The target is pyridoxamine 5'-phosphate oxidase from Halobacteria.

Target sequence: MNVVENTLGVKIDEFLSRRLFCFLAQQSDGGPRLSPLWFLWEEGVLWNVARLSGRSYPERVREYPRSAVAVVDFDPDTGRVEHVGMRGDATLEPYNEARAGRLFERYLGTDRSDWPAMFTELDTDNYRLVAFEPETAVARDQSYPAPTTPK

Starting binder sequence: MNEEELTPFEKFILQLIRSMARQAGPGELEELRDLVLDFLGDVVSDEAYEAGAQFFKDHAEDIRRRFLS

Backbone model:
């Protein structure tokens, strides 16, 4: 991955370890598409979960692998604006239960008995992973002084 | 809306709405709804999508007041 610019106060790996949505931008026959997704940043790959049945999102990966990803940490109460924009290629990978489990634990917690039942009862044959491999990244801190009192 | 009376799944939907509104900064309820429903459909299930759609229908004004105004 070529880091074109990094004005964050932290490494990109540390930023991408934060519990945020990513936004995957894809080409489609009907124009650009933007998908909000949970992600796992692991060994230089950004991983997403994709449900197959009745969804065009994984079909777009197959047909138009060239993609972009943005991750934004925005807090208007403090004026925090930090973000990473990445461009690269996405591929559809077999569902890996260990990797998907690590992804879900980031957002749902490590005690799986606390998870909503739909996450513990997945029909894994209907799911895949998307592997996004970034070629370039731009990381910026554009924070501003907010008018509210810090807490 | 009384959060203590929500089902476990409705509490999950509410937390998802809060997180999406904070991170995406949508300007209108329909934008927020579309982002949340896309996530539920793409990642979770058709049942999750329909439950999310019903939650937005049932709580539209409360969601707008809490997260968009």
């Amino acid at each position: 991955m070529n880091v074109v610019e990094n004005t964050l106060g932290v490494k990109i790996d540390e930023f991408l370890s934060r519990r945020l949505f990513c936004f995957l931008a894809q080409q489609s026959d009907g124009g650009p598409r933007l998908s909000p997704l949970w992600f796992l940043w692991e060994e230089g790959v950004l991983w997403n979960v994709a449900r197959l049945s009745g969804r065009s999102y994984p079909e777009r990966v197959r047909e138009y692998p060239r993609s972009a990803v943005a991750v934004v940490d925005f807090d208007p109460d403090t004026g925090r604006v930090e973000h990473v924009g990445m461009r690269g290629d996405a591929t559809l990978e077999p569902y890996n239960e260990a990797r998907a489990g690590r992804l879900f634990e980031r957002y749902l917690g490590t005690d799986r008995s606390d998870w909503p039942a739909m996450f513990t009862e997945l029909d894994t044959d209907n799911y895949r992973l998307v592997a996004f491999e970034p070629e370039t990244a731009v990381a910026r801190d554009q924070s501003y002084p907010a008018p509210t009192t810090p807490k | 809306m009384n959060e203590e009376e929500l089902t476990p799944f409705e509490k999950f939907i509410l937390q998802l709405i809060r997180s999406m509104a904070r991170q995406a900064g949508p300007g209108e309820l329909e934008e927020l709804r579309d982002l949340v429903l896309d996530f539920l459909g793409d990642v979770v299930s058709d049942e999750a999508y329909e439950a999310g759609a019903q939650f937005f229908k049932d709580h539209a004004e409360d969601i707008r007041r809490r997260f968009l105004s």

Every structure and every effect on binding described here is a computed prediction, presumably a reasonable guess but never a measurement.

## Round 1: Ser19Thr

Ser19, in the binder's first helix, only grazes the target's Phe21. What does Ser19Thr do?

The variant is predicted to bind far worse than the starting design, which remains the incumbent. No reliable bound arrangement emerges. Threonine's branch may sit awkwardly in the helix, but so faint a contact hardly explains the drop.

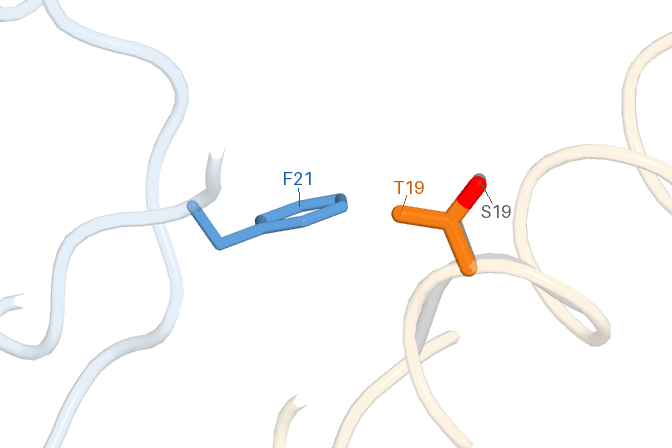
Ser19Thr near the target's Phe21, with the old side chain gray, the new one orange and target residues blue. Dashes in these pictures mark polar contacts in a single prediction; the text counts only contacts that most of the models share.

## Round 2: Ser45Trp

Ser45, in a binder loop, just brushes the target's Arg51. How does Ser45Trp fare?

Predicted binding is much worse, and the binder has no convincing placement. The loop probably lacks room for a large ring system.

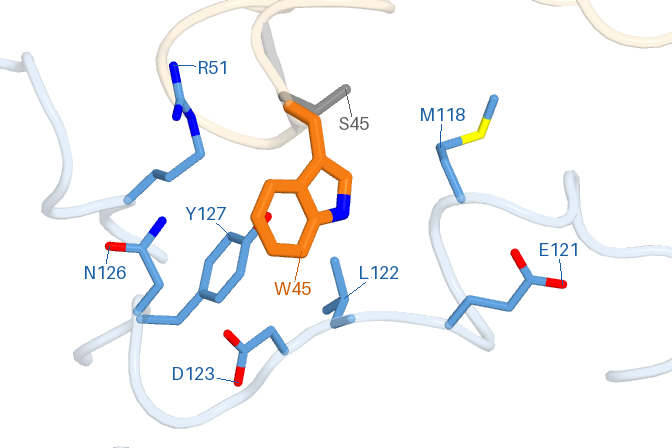
Ser45Trp, laid onto the incumbent's pose, near target residues including Arg51, Met118, Leu122 and Tyr127.

## Round 3: Arg22Glu

Arg22, in the binder's first helix, forms a salt bridge with the target's Asp75 but also lies near its like-charged Arg80. What follows from reversing the charge with Arg22Glu?

This design is expected to bind far worse, and its position on the target becomes uncertain. Losing the attraction to Asp75 plausibly outweighs any relief near Arg80.

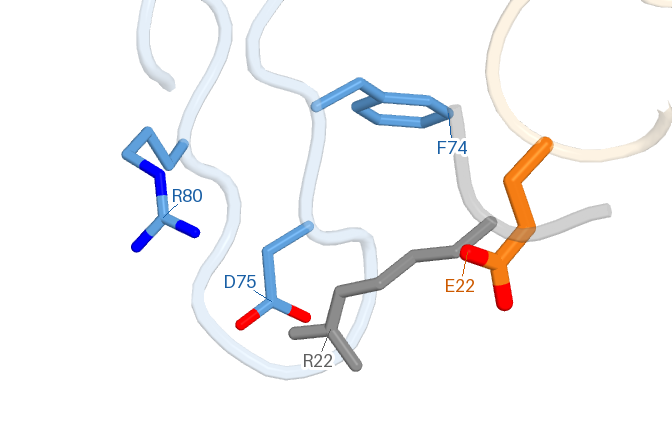
Arg22Glu with the target's Phe74, Asp75 and Arg80.

## Round 4: Val44Ile

Val44, in the binder's second helix, rests against the target's Met118 and Phe119, and its backbone hydrogen-bonds to Tyr127. What is the effect of Val44Ile?

Despite the similar chemistry, the variant is predicted to bind much worse. No dependable complex is found, which suggests a fit too snug for one more carbon.

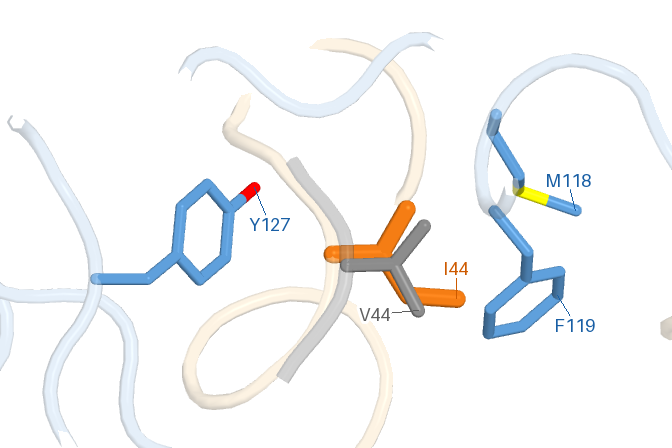
Val44Ile with the target's Met118, Phe119 and Tyr127.

## Round 5: Gln23Asn

The binder's Gln23, in the first helix, lies against the target's Leu20 and Phe21 and hydrogen-bonds to the Phe21 backbone. How does the shorter amide of Gln23Asn compare?

Binding is predicted to be far worse, with the docking left unresolved. The amide likely needs glutamine's full length to reach the target's backbone.

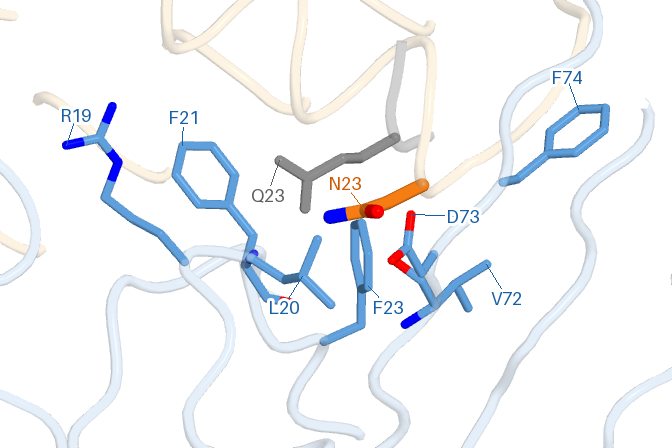
Gln23Asn among target residues including Leu20, Phe21, Phe23 and Val72.

## Round 6: Asp46Ile

Asp46, in the binder's third helix, makes a salt bridge with the target's Arg51. What happens with Asp46Ile?

The substitution gives a design predicted to bind much worse, without a trustworthy bound structure. A hydrocarbon side chain cannot pair with arginine's charge, and that loss is the likely cause.

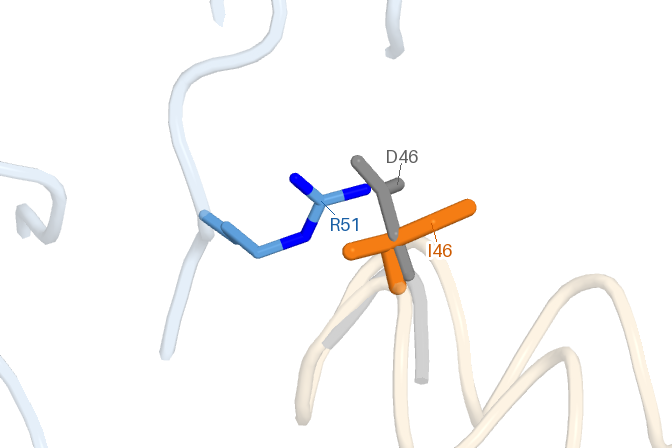
Asp46Ile beside the target's Arg51.

## Round 7: Arg22Trp

The binder's Arg22 still sits between its salt-bridge partner, Asp75, and the target's Arg80. What does the uncharged aromatic of Arg22Trp bring?

It too is expected to bind far worse, with no settled placement. Glutamate and tryptophan both give up the positive charge, so the pairing with Asp75 seems to matter in the starting design.

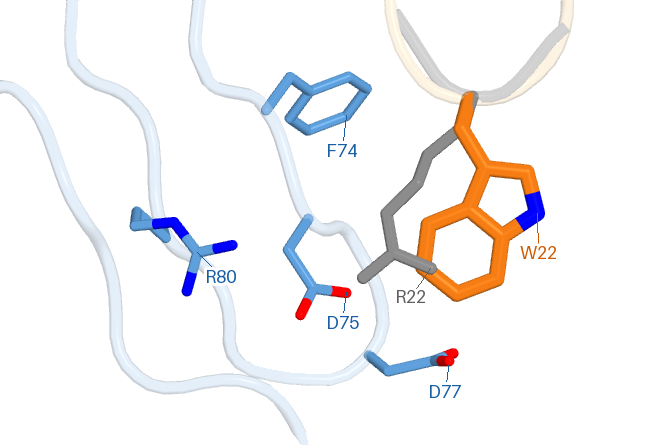
Arg22Trp, laid onto the incumbent's pose, with the target's Phe74, Asp75, Asp77 and Arg80.

## Round 8: Ala24Leu

Ala24, in the binder's first helix, touches the target's Phe23. What comes of Ala24Leu?

The variant is predicted to bind better and becomes the incumbent, so later rounds carry Leu24. Leucine meets the same Phe23, probably covering more of its ring than alanine's methyl can. Elsewhere, the binder's Ser19 settles against the target's Phe21, while the binder's Gly41 loses a backbone hydrogen bond to Arg55.

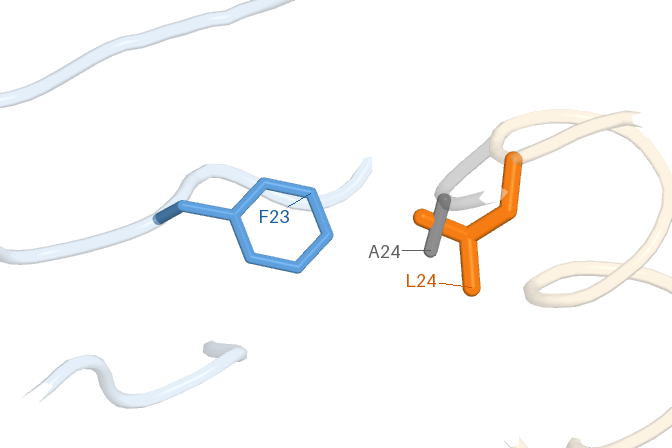
Ala24Leu against the target's Phe23.

## Round 9: Phe39Asp

Phe39, in the binder's second helix, nestles against the target's Phe21, Pro36, Leu37 and Trp38. How does Phe39Asp change things?

The design is expected to bind far worse than the incumbent, and no credible complex forms in the model. This nonpolar patch presumably needs the phenyl ring, and burying a charge there would add a further cost.

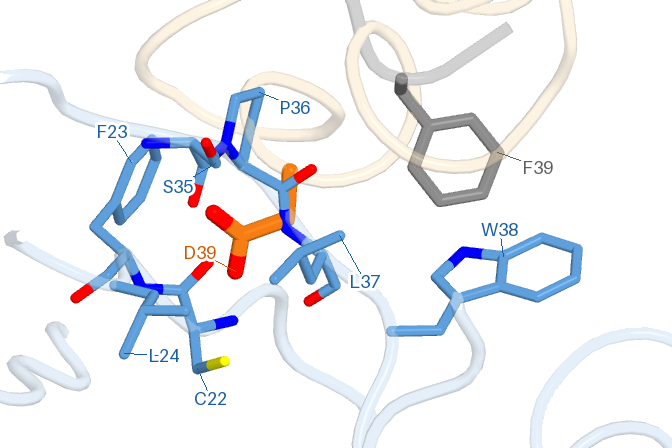
Phe39Asp, laid onto the incumbent's pose, near target residues including Phe23, Pro36, Leu37 and Trp38.

## Round 10: Gly41Ile

Gly41, in the binder's second helix, hydrogen-bonds through its backbone to the target's Arg51. What does adding a side chain with Gly41Ile do?

Predicted binding is essentially unchanged, and the incumbent stays. Isoleucine keeps the backbone bond and leans on the target's Arg55. However, the binder's Asp42 loses its salt bridge with Arg55, and its Val44 loses contact with Phe119. Gains and losses may simply cancel.

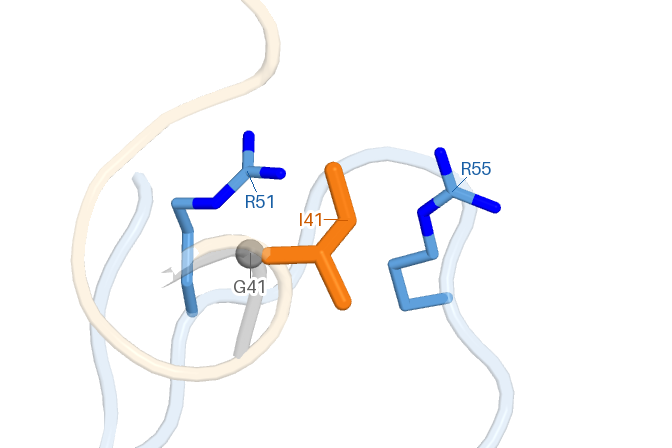
Gly41Ile with the target's Arg51 and Arg55.

## Round 11: Phe39Val

The binder's Phe39 covers the patch formed by the target's Phe21, Pro36, Leu37 and Trp38. How does the smaller, still nonpolar side chain of Phe39Val perform?

Far worse binding is predicted, and the binder's location is again uncertain. Being hydrophobic appears insufficient, since valine probably leaves much of the ring's space empty.

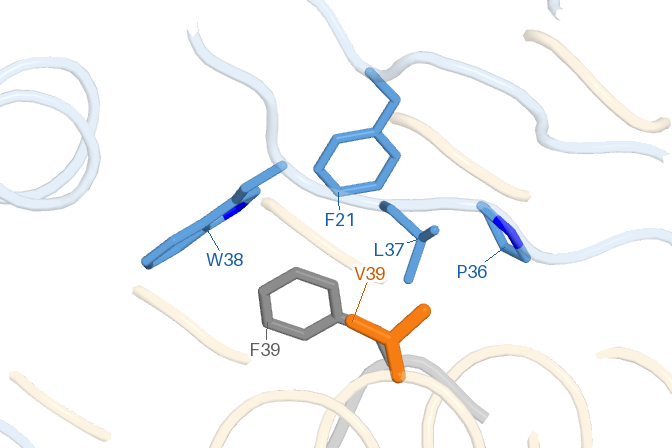
Phe39Val with the target's Phe21, Pro36, Leu37 and Trp38.

## Round 12: Asp42Glu

Asp42, in the binder's second helix, forms a salt bridge with the target's Arg55, touches Tyr57 and shares a backbone-to-backbone hydrogen bond with Arg51. What results from Asp42Glu?

The variant is predicted to bind much worse. Glutamate keeps the Arg51 bond and Tyr57 contact and adds a hydrogen bond to the Tyr57 backbone, but now lies against Arg55 without a salt bridge. The binder's Asp38 and Asp46 gain salt bridges with the target's Arg33 and Arg55, respectively. The extra length may disturb the fit, though these contacts do not explain so large a decline.

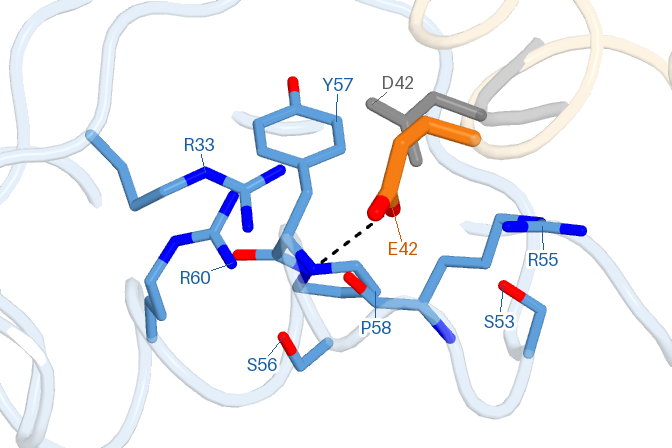
Asp42Glu among target residues including Arg33, Arg55 and Tyr57.

## Round 13: Gln23Leu

In the incumbent, the binder's Gln23 touches the target's Leu20 and Phe21 and hydrogen-bonds to the backbones of Phe21 and Val72. What about Gln23Leu?

This substitution is expected to make binding far worse, and it yields no reliable docking. Leucine could suit the greasy neighbours but cannot form those hydrogen bonds, which likely anchor the helix.

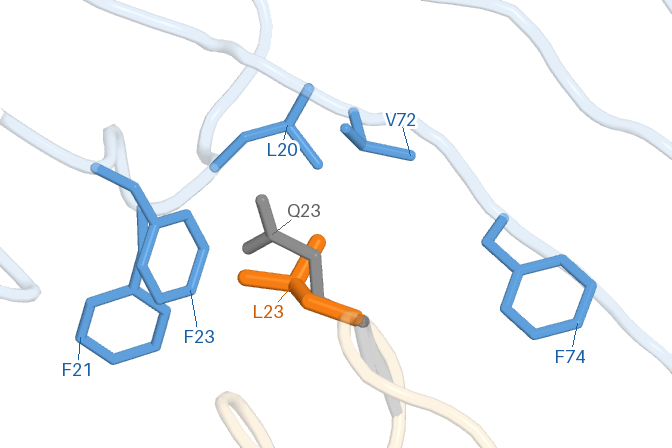
Gln23Leu, laid onto the incumbent's pose, with the target's Leu20, Phe21, Phe23, Val72 and Phe74.

## Round 14: Ser45Phe

The binder's loop residue Ser45 has only slight contact with the target's Arg51. How does Ser45Phe turn out?

The design is predicted to bind much worse, with no clear bound arrangement. As with tryptophan, crowding is a reasonable inference: a residue that makes little contact need not have free space around it.

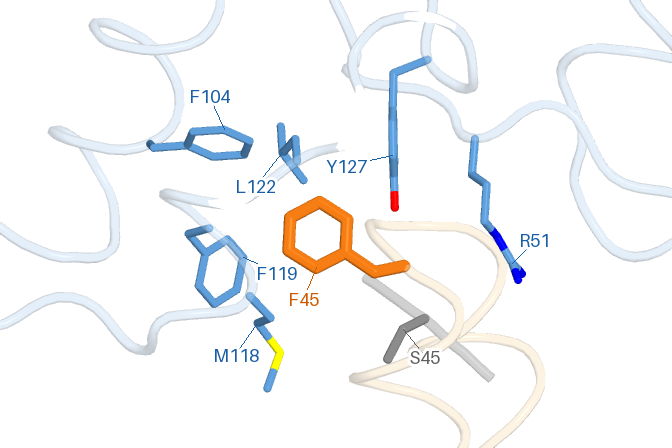
Ser45Phe near target residues including Arg51, Met118, Phe119 and Tyr127.

## Round 15: Phe39Tyr

The ring of the binder's Phe39 meets the target's Phe21, Pro36, Leu37 and Trp38. What does the added hydroxyl of Phe39Tyr do?

Even this modest change is predicted to bind far worse, leaving the complex in doubt. The hydroxyl may clash or be buried without a partner. Together with aspartate and valine, it suggests a site selective for both shape and nonpolar character.

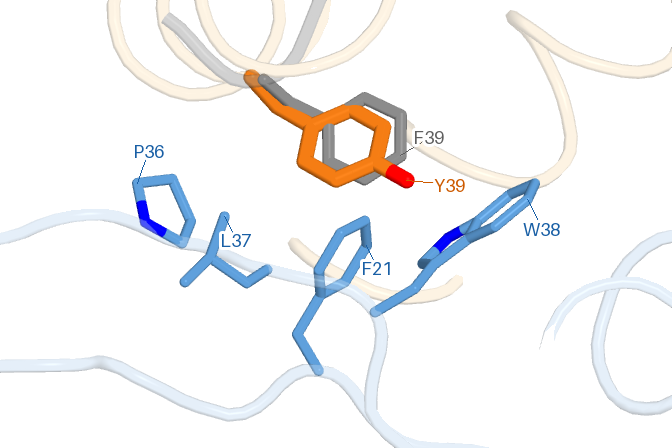
Phe39Tyr with the target's Phe21, Pro36, Leu37 and Trp38.

## Round 16: Gln23Ser

The binder's Gln23 reaches past the target's Leu20 and Phe21 side chains to bond with the Phe21 and Val72 backbones. How does Gln23Ser compare?

Expected binding is much worse, and no placement is convincing. Serine is polar but probably too short. Asparagine, leucine and serine all lack glutamine's combination of reach and hydrogen bonding.

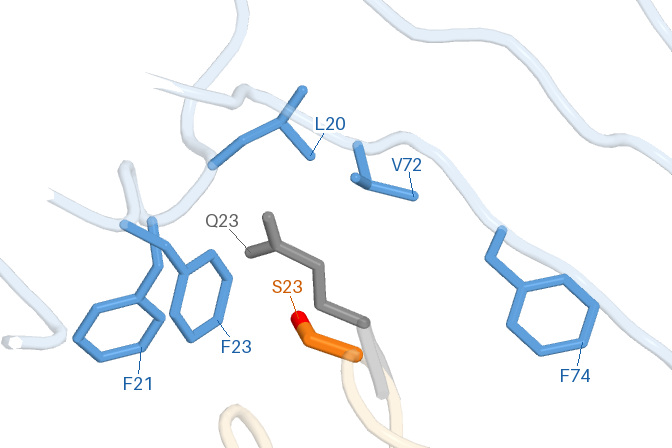
Gln23Ser with the target's Leu20, Phe21, Phe23, Val72 and Phe74.

## Round 17: Met20Tyr

Met20, in the binder's first helix, fits against the target's Phe21 and Pro36. What follows from Met20Tyr?

The variant is predicted to bind far worse, with no dependable bound structure. A rigid ring with a polar tip may be unable to follow the contour that flexible methionine does.

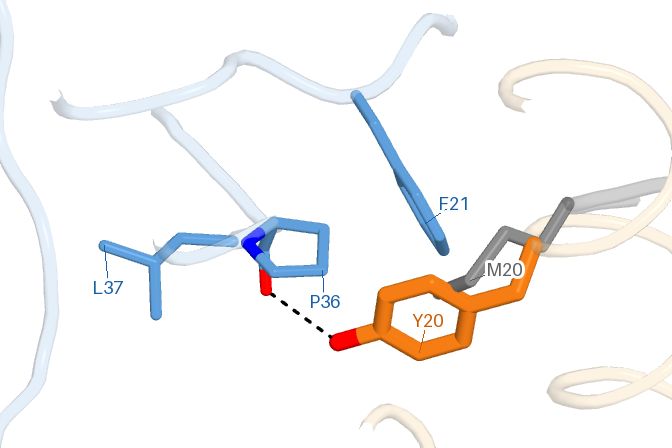
Met20Tyr with the target's Phe21, Pro36 and Leu37.

## Round 18: Leu16Ile

Leu16, in the binder's first helix, contacts the target's Phe21. What does its isomer do in Leu16Ile?

This design is predicted to bind far better and becomes the incumbent. Isoleucine keeps the Phe21 contact and also reaches the target's Trp38, while the binder's Ser19 no longer rests on Phe21. Moving the branch likely fits the same carbons more closely to both aromatic rings.

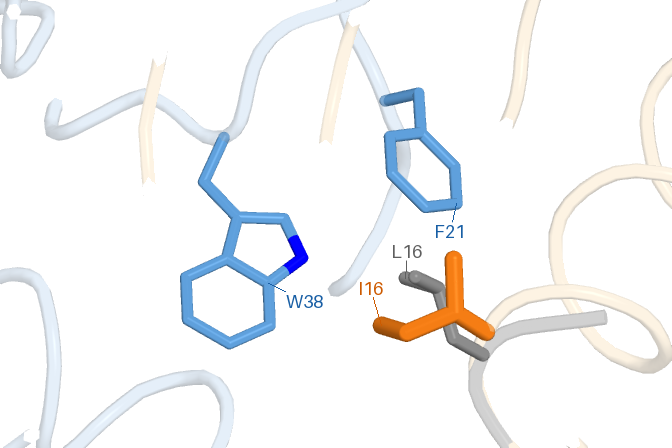
Leu16Ile with the target's Phe21 and Trp38.

## What this target wants

The best design carries Ala24Leu and Leu16Ile and is predicted to bind far better than the start, with a confidently modelled interface.

Final binder sequence: MNEEELTPFEKFILQIIRSMARQLGPGELEELRDLVLDFLGDVVSDEAYEAGAQFFKDHAEDIRRRFLS

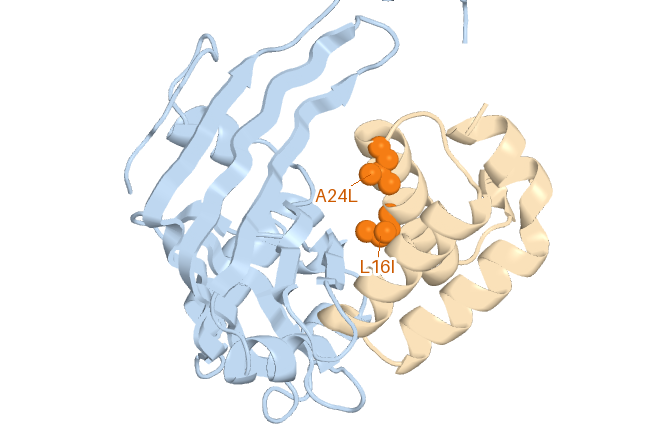
The final complex, with the target pale blue, the binder pale orange and the side chains that differ from the start as orange spheres.

The predictions favor closely fitted nonpolar side chains over the target's Phe21, Phe23, Pro36 and Trp38: on the binder, isoleucine at 16, methionine at 20, leucine at 24 and phenylalanine at 39. The binder's Val44 suits the target's Met118 and Phe119. Its Phe9, Phe12, Leu35 and Asp38 also make contact but go untested.

Among polar positions, the predictions favor the binder's Gln23 for reaching the target's backbone, and its Asp42 and Asp46 opposite Arg55 and Arg51. Arginine is preferred at 22 in the starting design, although its salt bridge is not among the final contacts. Position 41 accepts glycine or isoleucine.

They disfavor aromatic bulk at binder positions 20 and 45, threonine at 19, a shorter or nonpolar side chain at 23, and loss of the charge at 46. Chemical similarity is a poor guide on its own: Val44Ile, Asp42Glu and Phe39Tyr are all predicted to bind far worse, so this surface appears to ask for the exact length and shape as well.